A phenylalanine flanked by acidic side chains marks the largely helical site studied here, on a bacterial putative addiction module antidote protein. The binder was a nanobody, altered in rounds of swaps that were each made on, and compared with, the current lead. All structures and outcomes came from computational prediction, not from experiment.

Target sequence: MPKRVRDYEEDLVEKLRDIEFAAEYLNASLEDSGEGAEERFLMALRQVAKAHGMTNVAEKSGMARQAMYRALSETGNPELSTLKSLLDAMGLKLAVEQKPRAS

Starting nanobody: QVQLVESGGGLVQAGGSLRLSCAASGFTLRNYIGAWYRQAPGKEREWVAAIIASSGYSRYADSVKGRFTISRDNAKNTVYLQMNSLKPEDTAVYYCNVEKMGTDDPSADYWGQGTQVTVSA

A model of the two together, with the target as the first chain:
Amino acid sequence: MPKRVRDYEEDLVEKLRDIEFAAEYLNASLEDSGEGAEERFLMALRQVAKAHGMTNVAEKSGMARQAMYRALSETGNPELSTLKSLLDAMGLKLAVEQKPRAS
Amino acid sequence: QVQLVESGGGLVQAGGSLRLSCAASGFTLRNYIGAWYRQAPGKEREWVAAIIASSGYSRYADSVKGRFTISRDNAKNTVYLQMNSLKPEDTAVYYCNVEKMGTDDPSADYWGQGTQVTVSA
Repeated sequence: MPKRVRDYEEDLVEKLRDIEFAAEYLNASLEDSGEGAEERFLMALRQVAKAHGMTNVAEKSGMARQAMYRALSETGNPELSTLKSLLDAMGLKLAVEQKPRAS
Repeated sequence: QVQLVESGGGLVQAGGSLRLSCAASGFTLRNYIGAWYRQAPGKEREWVAAIIASSGYSRYADSVKGRFTISRDNAKNTVYLQMNSLKPEDTAVYYCNVEKMGTDDPSADYWGQGTQVTVSA
């Protein structure tokens, strides 16, 4: 076992600074269809935003920092435009893919 | 109850290969990020590789790119690290880590006990 106890989120944040890893992390989170999946996606999005700097993301997205924190909170329900702006601020975009066919 | 059991460590000559395994029980690996870290004597723990279990997407530290491959078998709840072209500087205790995605709960972050890898010149 490592001798130092690191903050759980610190290790994750370091990985999420790589934008390709961050994109895959968000996409994997979106494939989650279980109970609570939307809340886990908002948490994942907040973690990615933290890795890229909450102040920097708020500035680039044109949002007040407080509004961004609320939108990404456990009980947040961001509008589509808010989600697009946050993703754009991090160099990411929304895309739609066809689900695999059952047959 | 979550448990991680590492295996596959040992002594090997430079240029050799080892395969580490990390078998998980008590949860479904698919919802986790698997990772390997290592710690040499007198040094801080450093990240080696990570894999998103659901997609298989993986990422590596620069020092191991091209030599190490992380993988997983979701049916076996197991994360692997294939280590090729080993160098003496790869000598360390290797730790398996799994982190649940989409949570800030520290109890969803698990570590194995570590397995020793020693690479002789």

Residues are numbered sequentially along each chain, without an antibody numbering scheme. At the start, the binder's I33, A50, I52, Y57 and R59 surrounded that phenylalanine, the target's F21, while CDR3 reached the target's Y8, Y25, M43 and Q47.

## Round 1: G102->P

In CDR3, G102->P was predicted to be harmful. The glycine had made a backbone hydrogen bond to the target's Y25. Proline gave this up while gaining contact with the target's S29, R40 and A44. Its ring restricts the backbone and removes the amide hydrogen, which may have cost more than the new packing repaid.

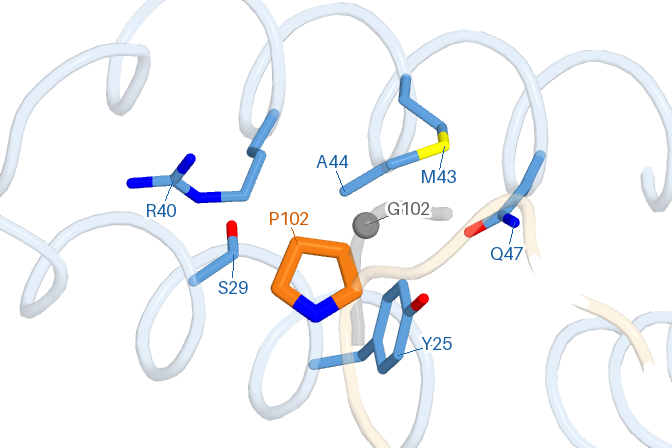
G102->P near the target's Y25, S29, R40 and A44, with the old side chain gray, the new one orange and target residues blue. Only one of the repeated predictions is pictured each time, with dashes for its possible hydrogen bonds; some don't hold up in repeat predictions, and the text doesn't count them.

## Round 2: I33->V and Y57->I

Pairing I33->V in CDR1 with Y57->I in CDR2 sent computed binding down. Valine still touched the target's F21 and Y25. At position 57, isoleucine kept only the target's E24, losing the tyrosine's packing against E20 and F21 and its hydrogen bond to E20. Reduced coverage was a plausible cause, though neither swap was tested alone.

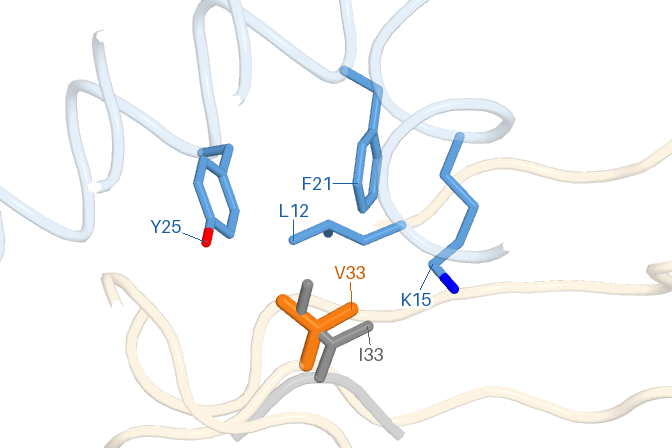
I33->V with the target's L12, K15, F21 and Y25.

## Round 3: A50->P

The CDR2 swap A50->P was predicted to be harmless, with no gain either. Proline rested against the target's K15 and F21 just as alanine had, so one compact nonpolar residue apparently stood in for another. The starting design remained the lead.

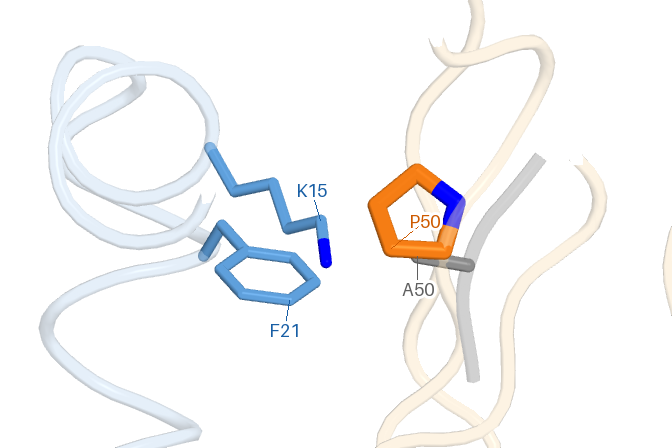
A50->P beside the target's K15 and F21.

## Round 4: I33->D

I33->D was predicted to diminish binding severely. Isoleucine had lain against the target's F21 and Y25, but with aspartate the complex could not be modelled reliably. A likely reason was the cost of stripping water from a carboxylate to place it against two aromatic rings.

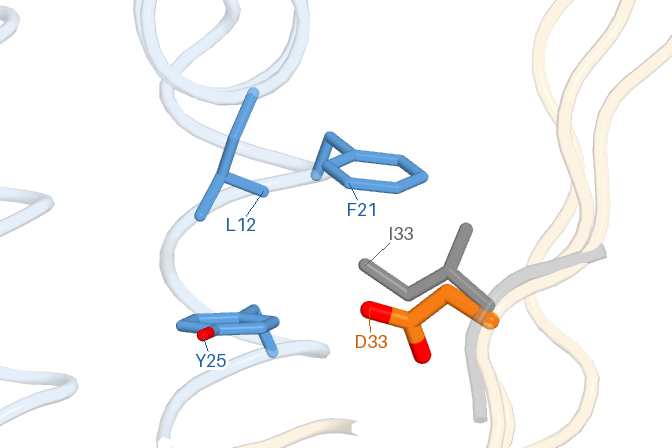
I33->D, overlaid on the earlier design's pose, with the target's L12, F21 and Y25.

## Round 5: S54->Y

With S54->Y in CDR2, computed binding stayed about level. Serine had only grazed the target's A28, whereas tyrosine packed against both A28 and E31. The added contact, perhaps too peripheral to matter, brought no advantage, and the swap was dropped.

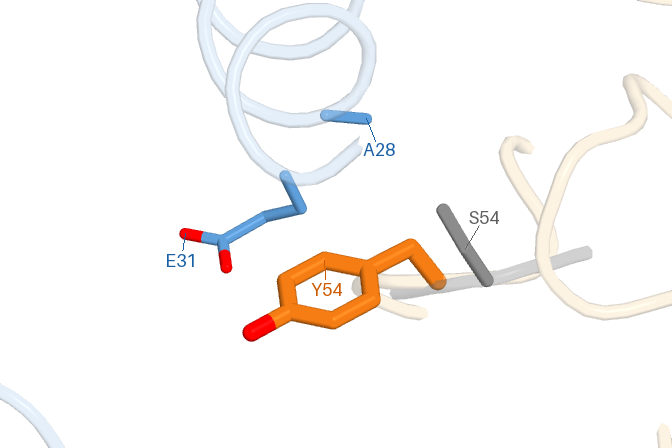
S54->Y near the target's A28 and E31.

## Round 6: G102->F

G102->F was predicted to boost binding, and it became the current lead. Phenylalanine preserved the glycine's backbone hydrogen bond to the target's Y25 and added packing against Y25, A28, S29, R40 and A44. Proline had reached three of those residues but lost the bond. The comparison suggested that filling this space paid off when the backbone interaction survived.

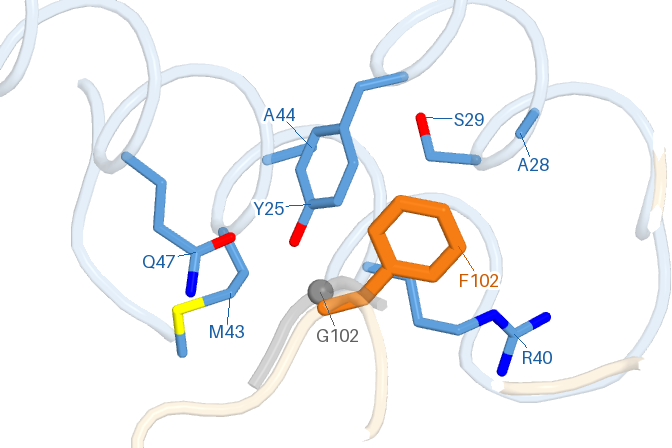
G102->F among the target's Y25, A28, S29, R40 and A44.

## Round 7: A50->G and M101->L

Computed binding fell steeply when A50->G in CDR2 was combined with M101->L in CDR3. Alanine had contacted the target's K15 and F21, and methionine its Y25, but the variant gave no trustworthy pose. Glycine removes a methyl group and loosens the backbone, while leucine adds a branch. This round could not separate their effects.

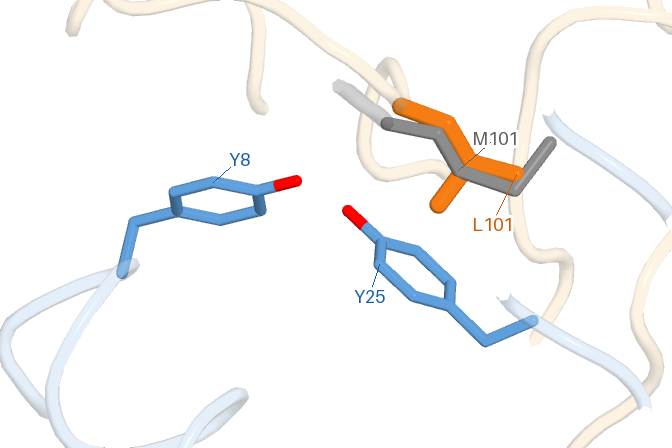
M101->L with the target's Y8 and Y25.

## Round 8: T103->Y

The CDR3 swap T103->Y was predicted to be harmful. Both residues hydrogen-bonded to the target's Q47 through the backbone, and the larger ring found no new partner. The contacts did not explain the decline.

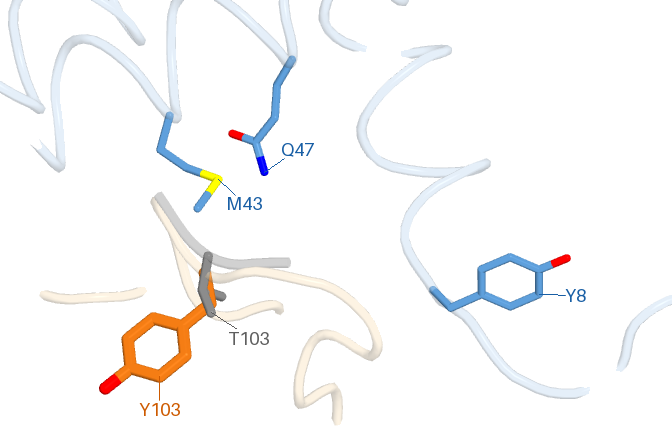
T103->Y near the target's Y8, M43 and Q47.

## Round 9: D104->H and D105->M

Two adjacent CDR3 swaps, D104->H and D105->M, were together predicted to diminish binding. Histidine kept the aspartate's contact with the target's M43 and added packing and a hydrogen bond with E74. Methionine found no stable partner where D105 had brushed the target's Y8, and the binder's D109 lost hold of Y8 too. The loop may have shifted, but neither swap could be singled out.

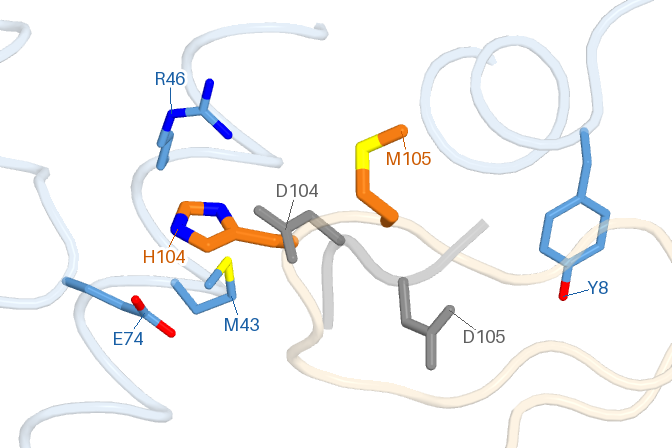
D104->H and D105->M with the target's Y8, M43, R46 and E74.

## Round 10: Y57->F and D109->L

Computed binding went up with Y57->F in CDR2 and D109->L in CDR3, and both were carried forward. Phenylalanine gave up the hydrogen bond to the target's E20 but still covered E20, F21 and E24, while the binder's R59 gained a salt bridge to E20. Leucine kept the aspartate's contact with the target's Y8 and also reached D11. Removing a negative charge near D11 made chemical sense, although the credit belonged to the pair.

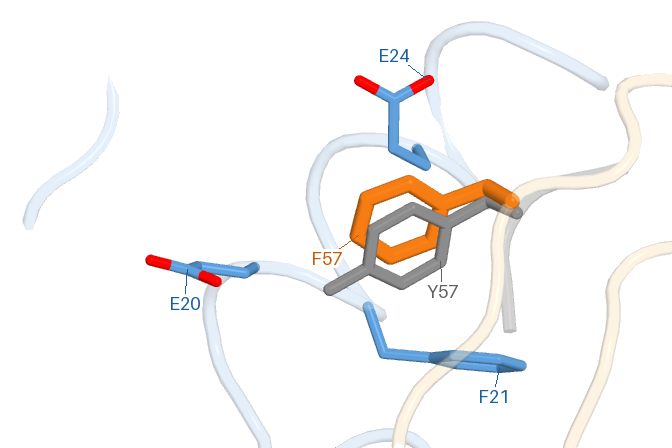
Y57->F against the target's E20, F21 and E24.

## Round 11: I33->Q

I33->Q was predicted to be very harmful. In the current lead, isoleucine touched the target's K15, F21 and Y25; glutamine retained only F21. The binder's Y37 and A50 also lost interactions with K15, though its N97 gained one. Together with the aspartate result, this suggested that even an uncharged polar group suited this hydrophobic spot poorly.

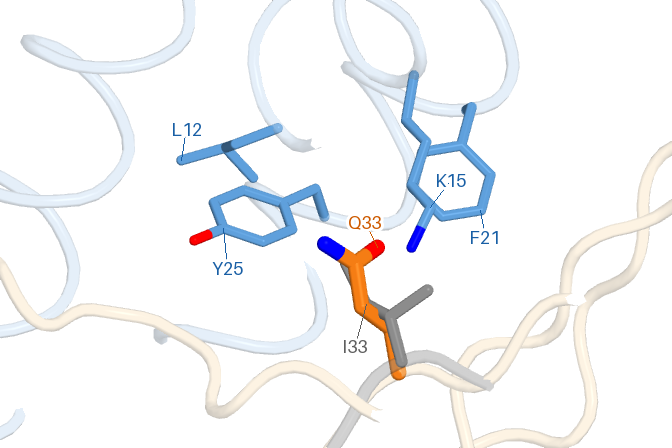
I33->Q with the target's L12, K15, F21 and Y25.

## Round 12: M101->L

On its own, M101->L drove computed binding sharply down. Leucine touched the target's Y25 as methionine had, but other parts of CDR3 let go: N97 and L109 lost interactions with the target's D11, and E99 with its L12. The branched side chain may have seated the loop less well than flexible methionine. It could also have accounted for round 7, leaving the effect of A50->G unknown.

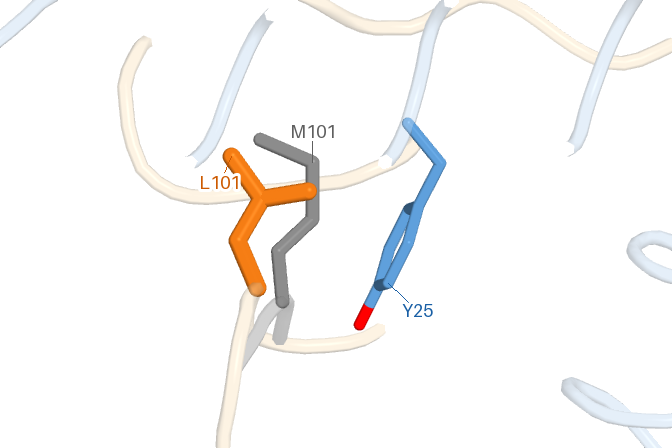
M101->L beside the target's Y25.

## Round 13: A50->K

A50->K was predicted to be helpful and joined the lead. Lysine kept the alanine's packing against the target's K15 and F21, then reached farther to form a salt bridge with D18 and a hydrogen bond to the K15 backbone. Its two-part chemistry probably suited the position, with a hydrocarbon stem for the aromatic ring and a positive tip for the acid beyond.

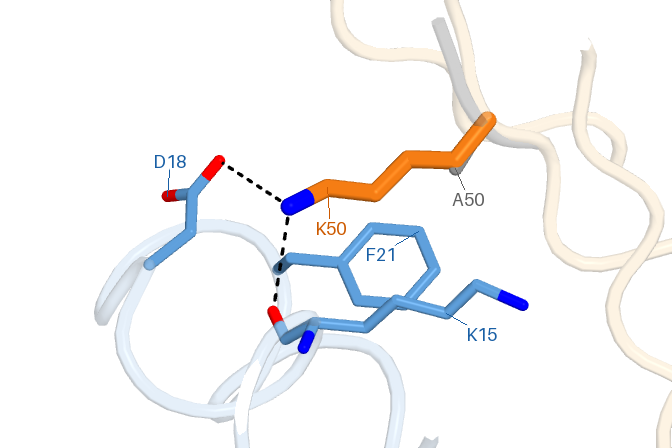
A50->K with the target's K15, D18 and F21.

## Round 14: A108->S

In CDR3, A108->S left computed binding essentially unchanged. Both small residues lay against the target's Y8, and the serine hydroxyl made no new hydrogen bond to the target. The lead kept its alanine.

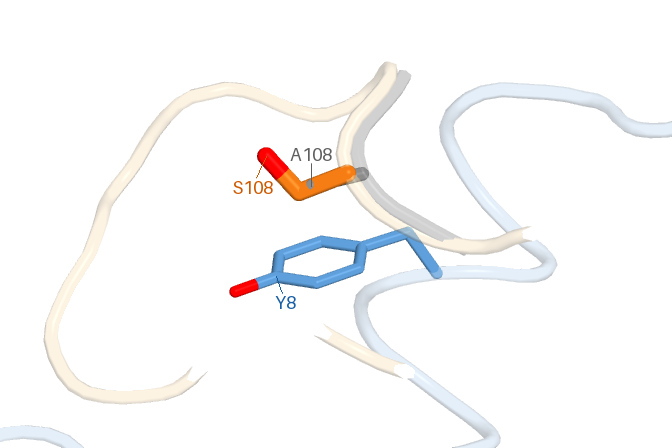
A108->S next to the target's Y8.

## Round 15: D105->N

D105->N was predicted to be harmless but no improvement, and it was not retained. Aspartate and asparagine alike only skimmed the target's Y8, so the charge at this position seemed to matter little.

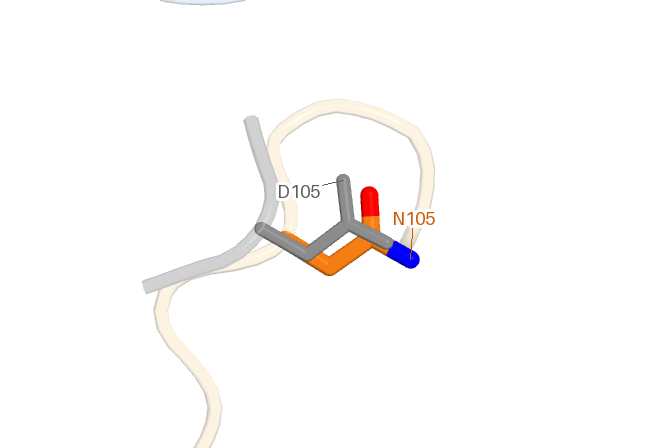
D105->N, with no target residue near enough to be drawn.

## Round 16: L109->N

Computed binding held roughly steady after L109->N. Asparagine stayed on the target's Y8 and replaced leucine's packing against D11 with a hydrogen bond, while the binder's Y37 and N97 lost their own bonds to D11. Leucine remained in the lead, but the tie hinted that being uncharged mattered more here than being hydrophobic.

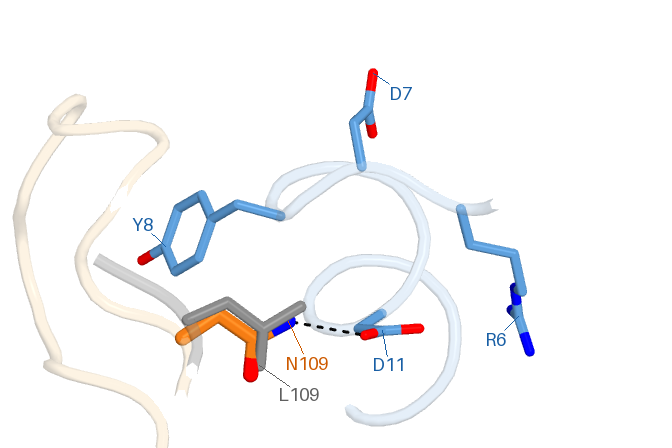
L109->N with the target's R6, D7, Y8 and D11.

## Round 17: M101->L

Applied to the lead carrying K50, M101->L was predicted to diminish binding, though less drastically than in round 12. Contact with the target's Y25 again survived. This time the binder's R30 lost its salt bridge to the target's D32, and its I33 lost contact with K15. The differing losses left the mechanism uncertain, but leucine had now fallen short in two separate backgrounds.

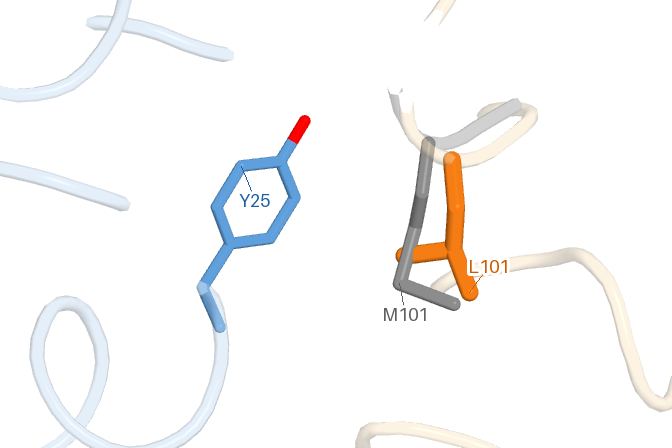
M101->L next to the target's Y25.

## Round 18: F57->Y and P106->F

F57->Y in CDR2 with P106->F in CDR3 was predicted to be neutral, so neither was kept. Tyrosine still covered the target's F21 and E24 but no longer touched E20. At position 106, phenylalanine packed against the target's Y8, which proline had scarcely reached, while the binder's T103 lost a backbone hydrogen bond to Y8. Either both swaps mattered little or their effects cancelled.

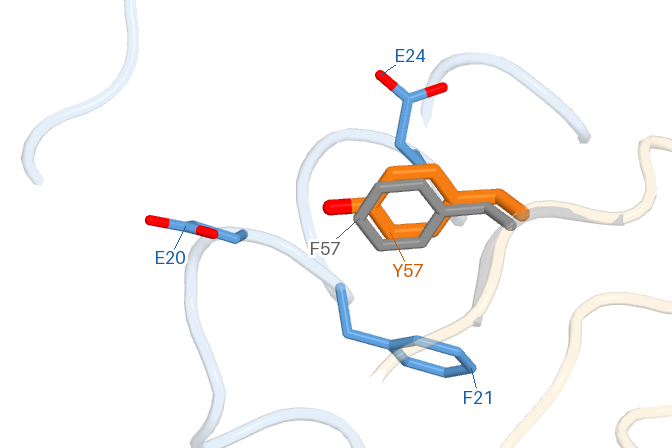
F57->Y with the target's E20, F21 and E24.

## The resulting design

The best design overall was the lead from round 13, carrying A50->K, Y57->F, G102->F and D109->L. Its interface was modelled with confidence, and its predicted binding was far better than that of the starting nanobody.

Final nanobody: QVQLVESGGGLVQAGGSLRLSCAASGFTLRNYIGAWYRQAPGKEREWVAKIIASSGFSRYADSVKGRFTISRDNAKNTVYLQMNSLKPEDTAVYYCNVEKMFTDDPSALYWGQGTQVTVSA

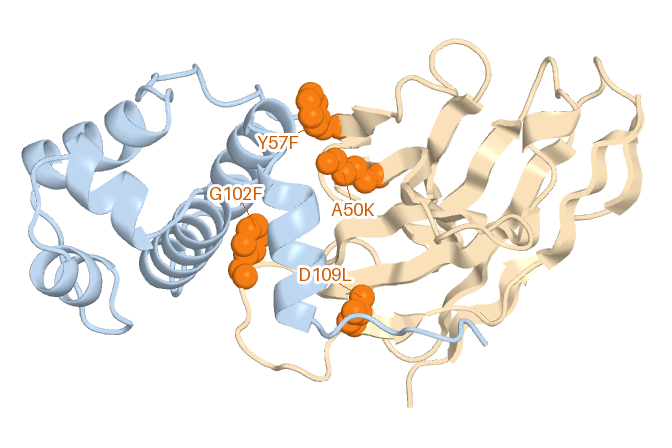
The whole final complex, with the target pale blue, the binder pale orange and side chains that differ from the start as orange spheres.

## What this target wants

The predictions favored hydrophobic cover for the target's F21 and Y25, supplied by the binder's I33, I52 and M101 and an aromatic ring at position 57. They also favored phenylalanine at binder position 102, filling the space bounded by the target's Y25, A28, S29, R40 and A44 while keeping the backbone hydrogen bond.

Beside this patch, the target's D18 and E20 were met by long positive side chains, the binder's K50 and R59, of which only K50 was tested by a swap. Near the target's Y8 and D11, an uncharged residue at binder position 109 appeared suitable, with leucine and asparagine about equal. The binder's Y37, N97 and E99, never varied, completed the polar network around the target's D11 and K15.

The predictions argued most strongly against aspartate or glutamine at binder position 33 and leucine at 101. Proline at 102, tyrosine at 103, and the pairs I33->V with Y57->I and D104->H with D105->M were also disfavored. Extra contact alone, as with tyrosine at 54, did not ensure better computed binding; the favored swaps added packing or a complementary charge while preserving the hold on the target's aromatic residues.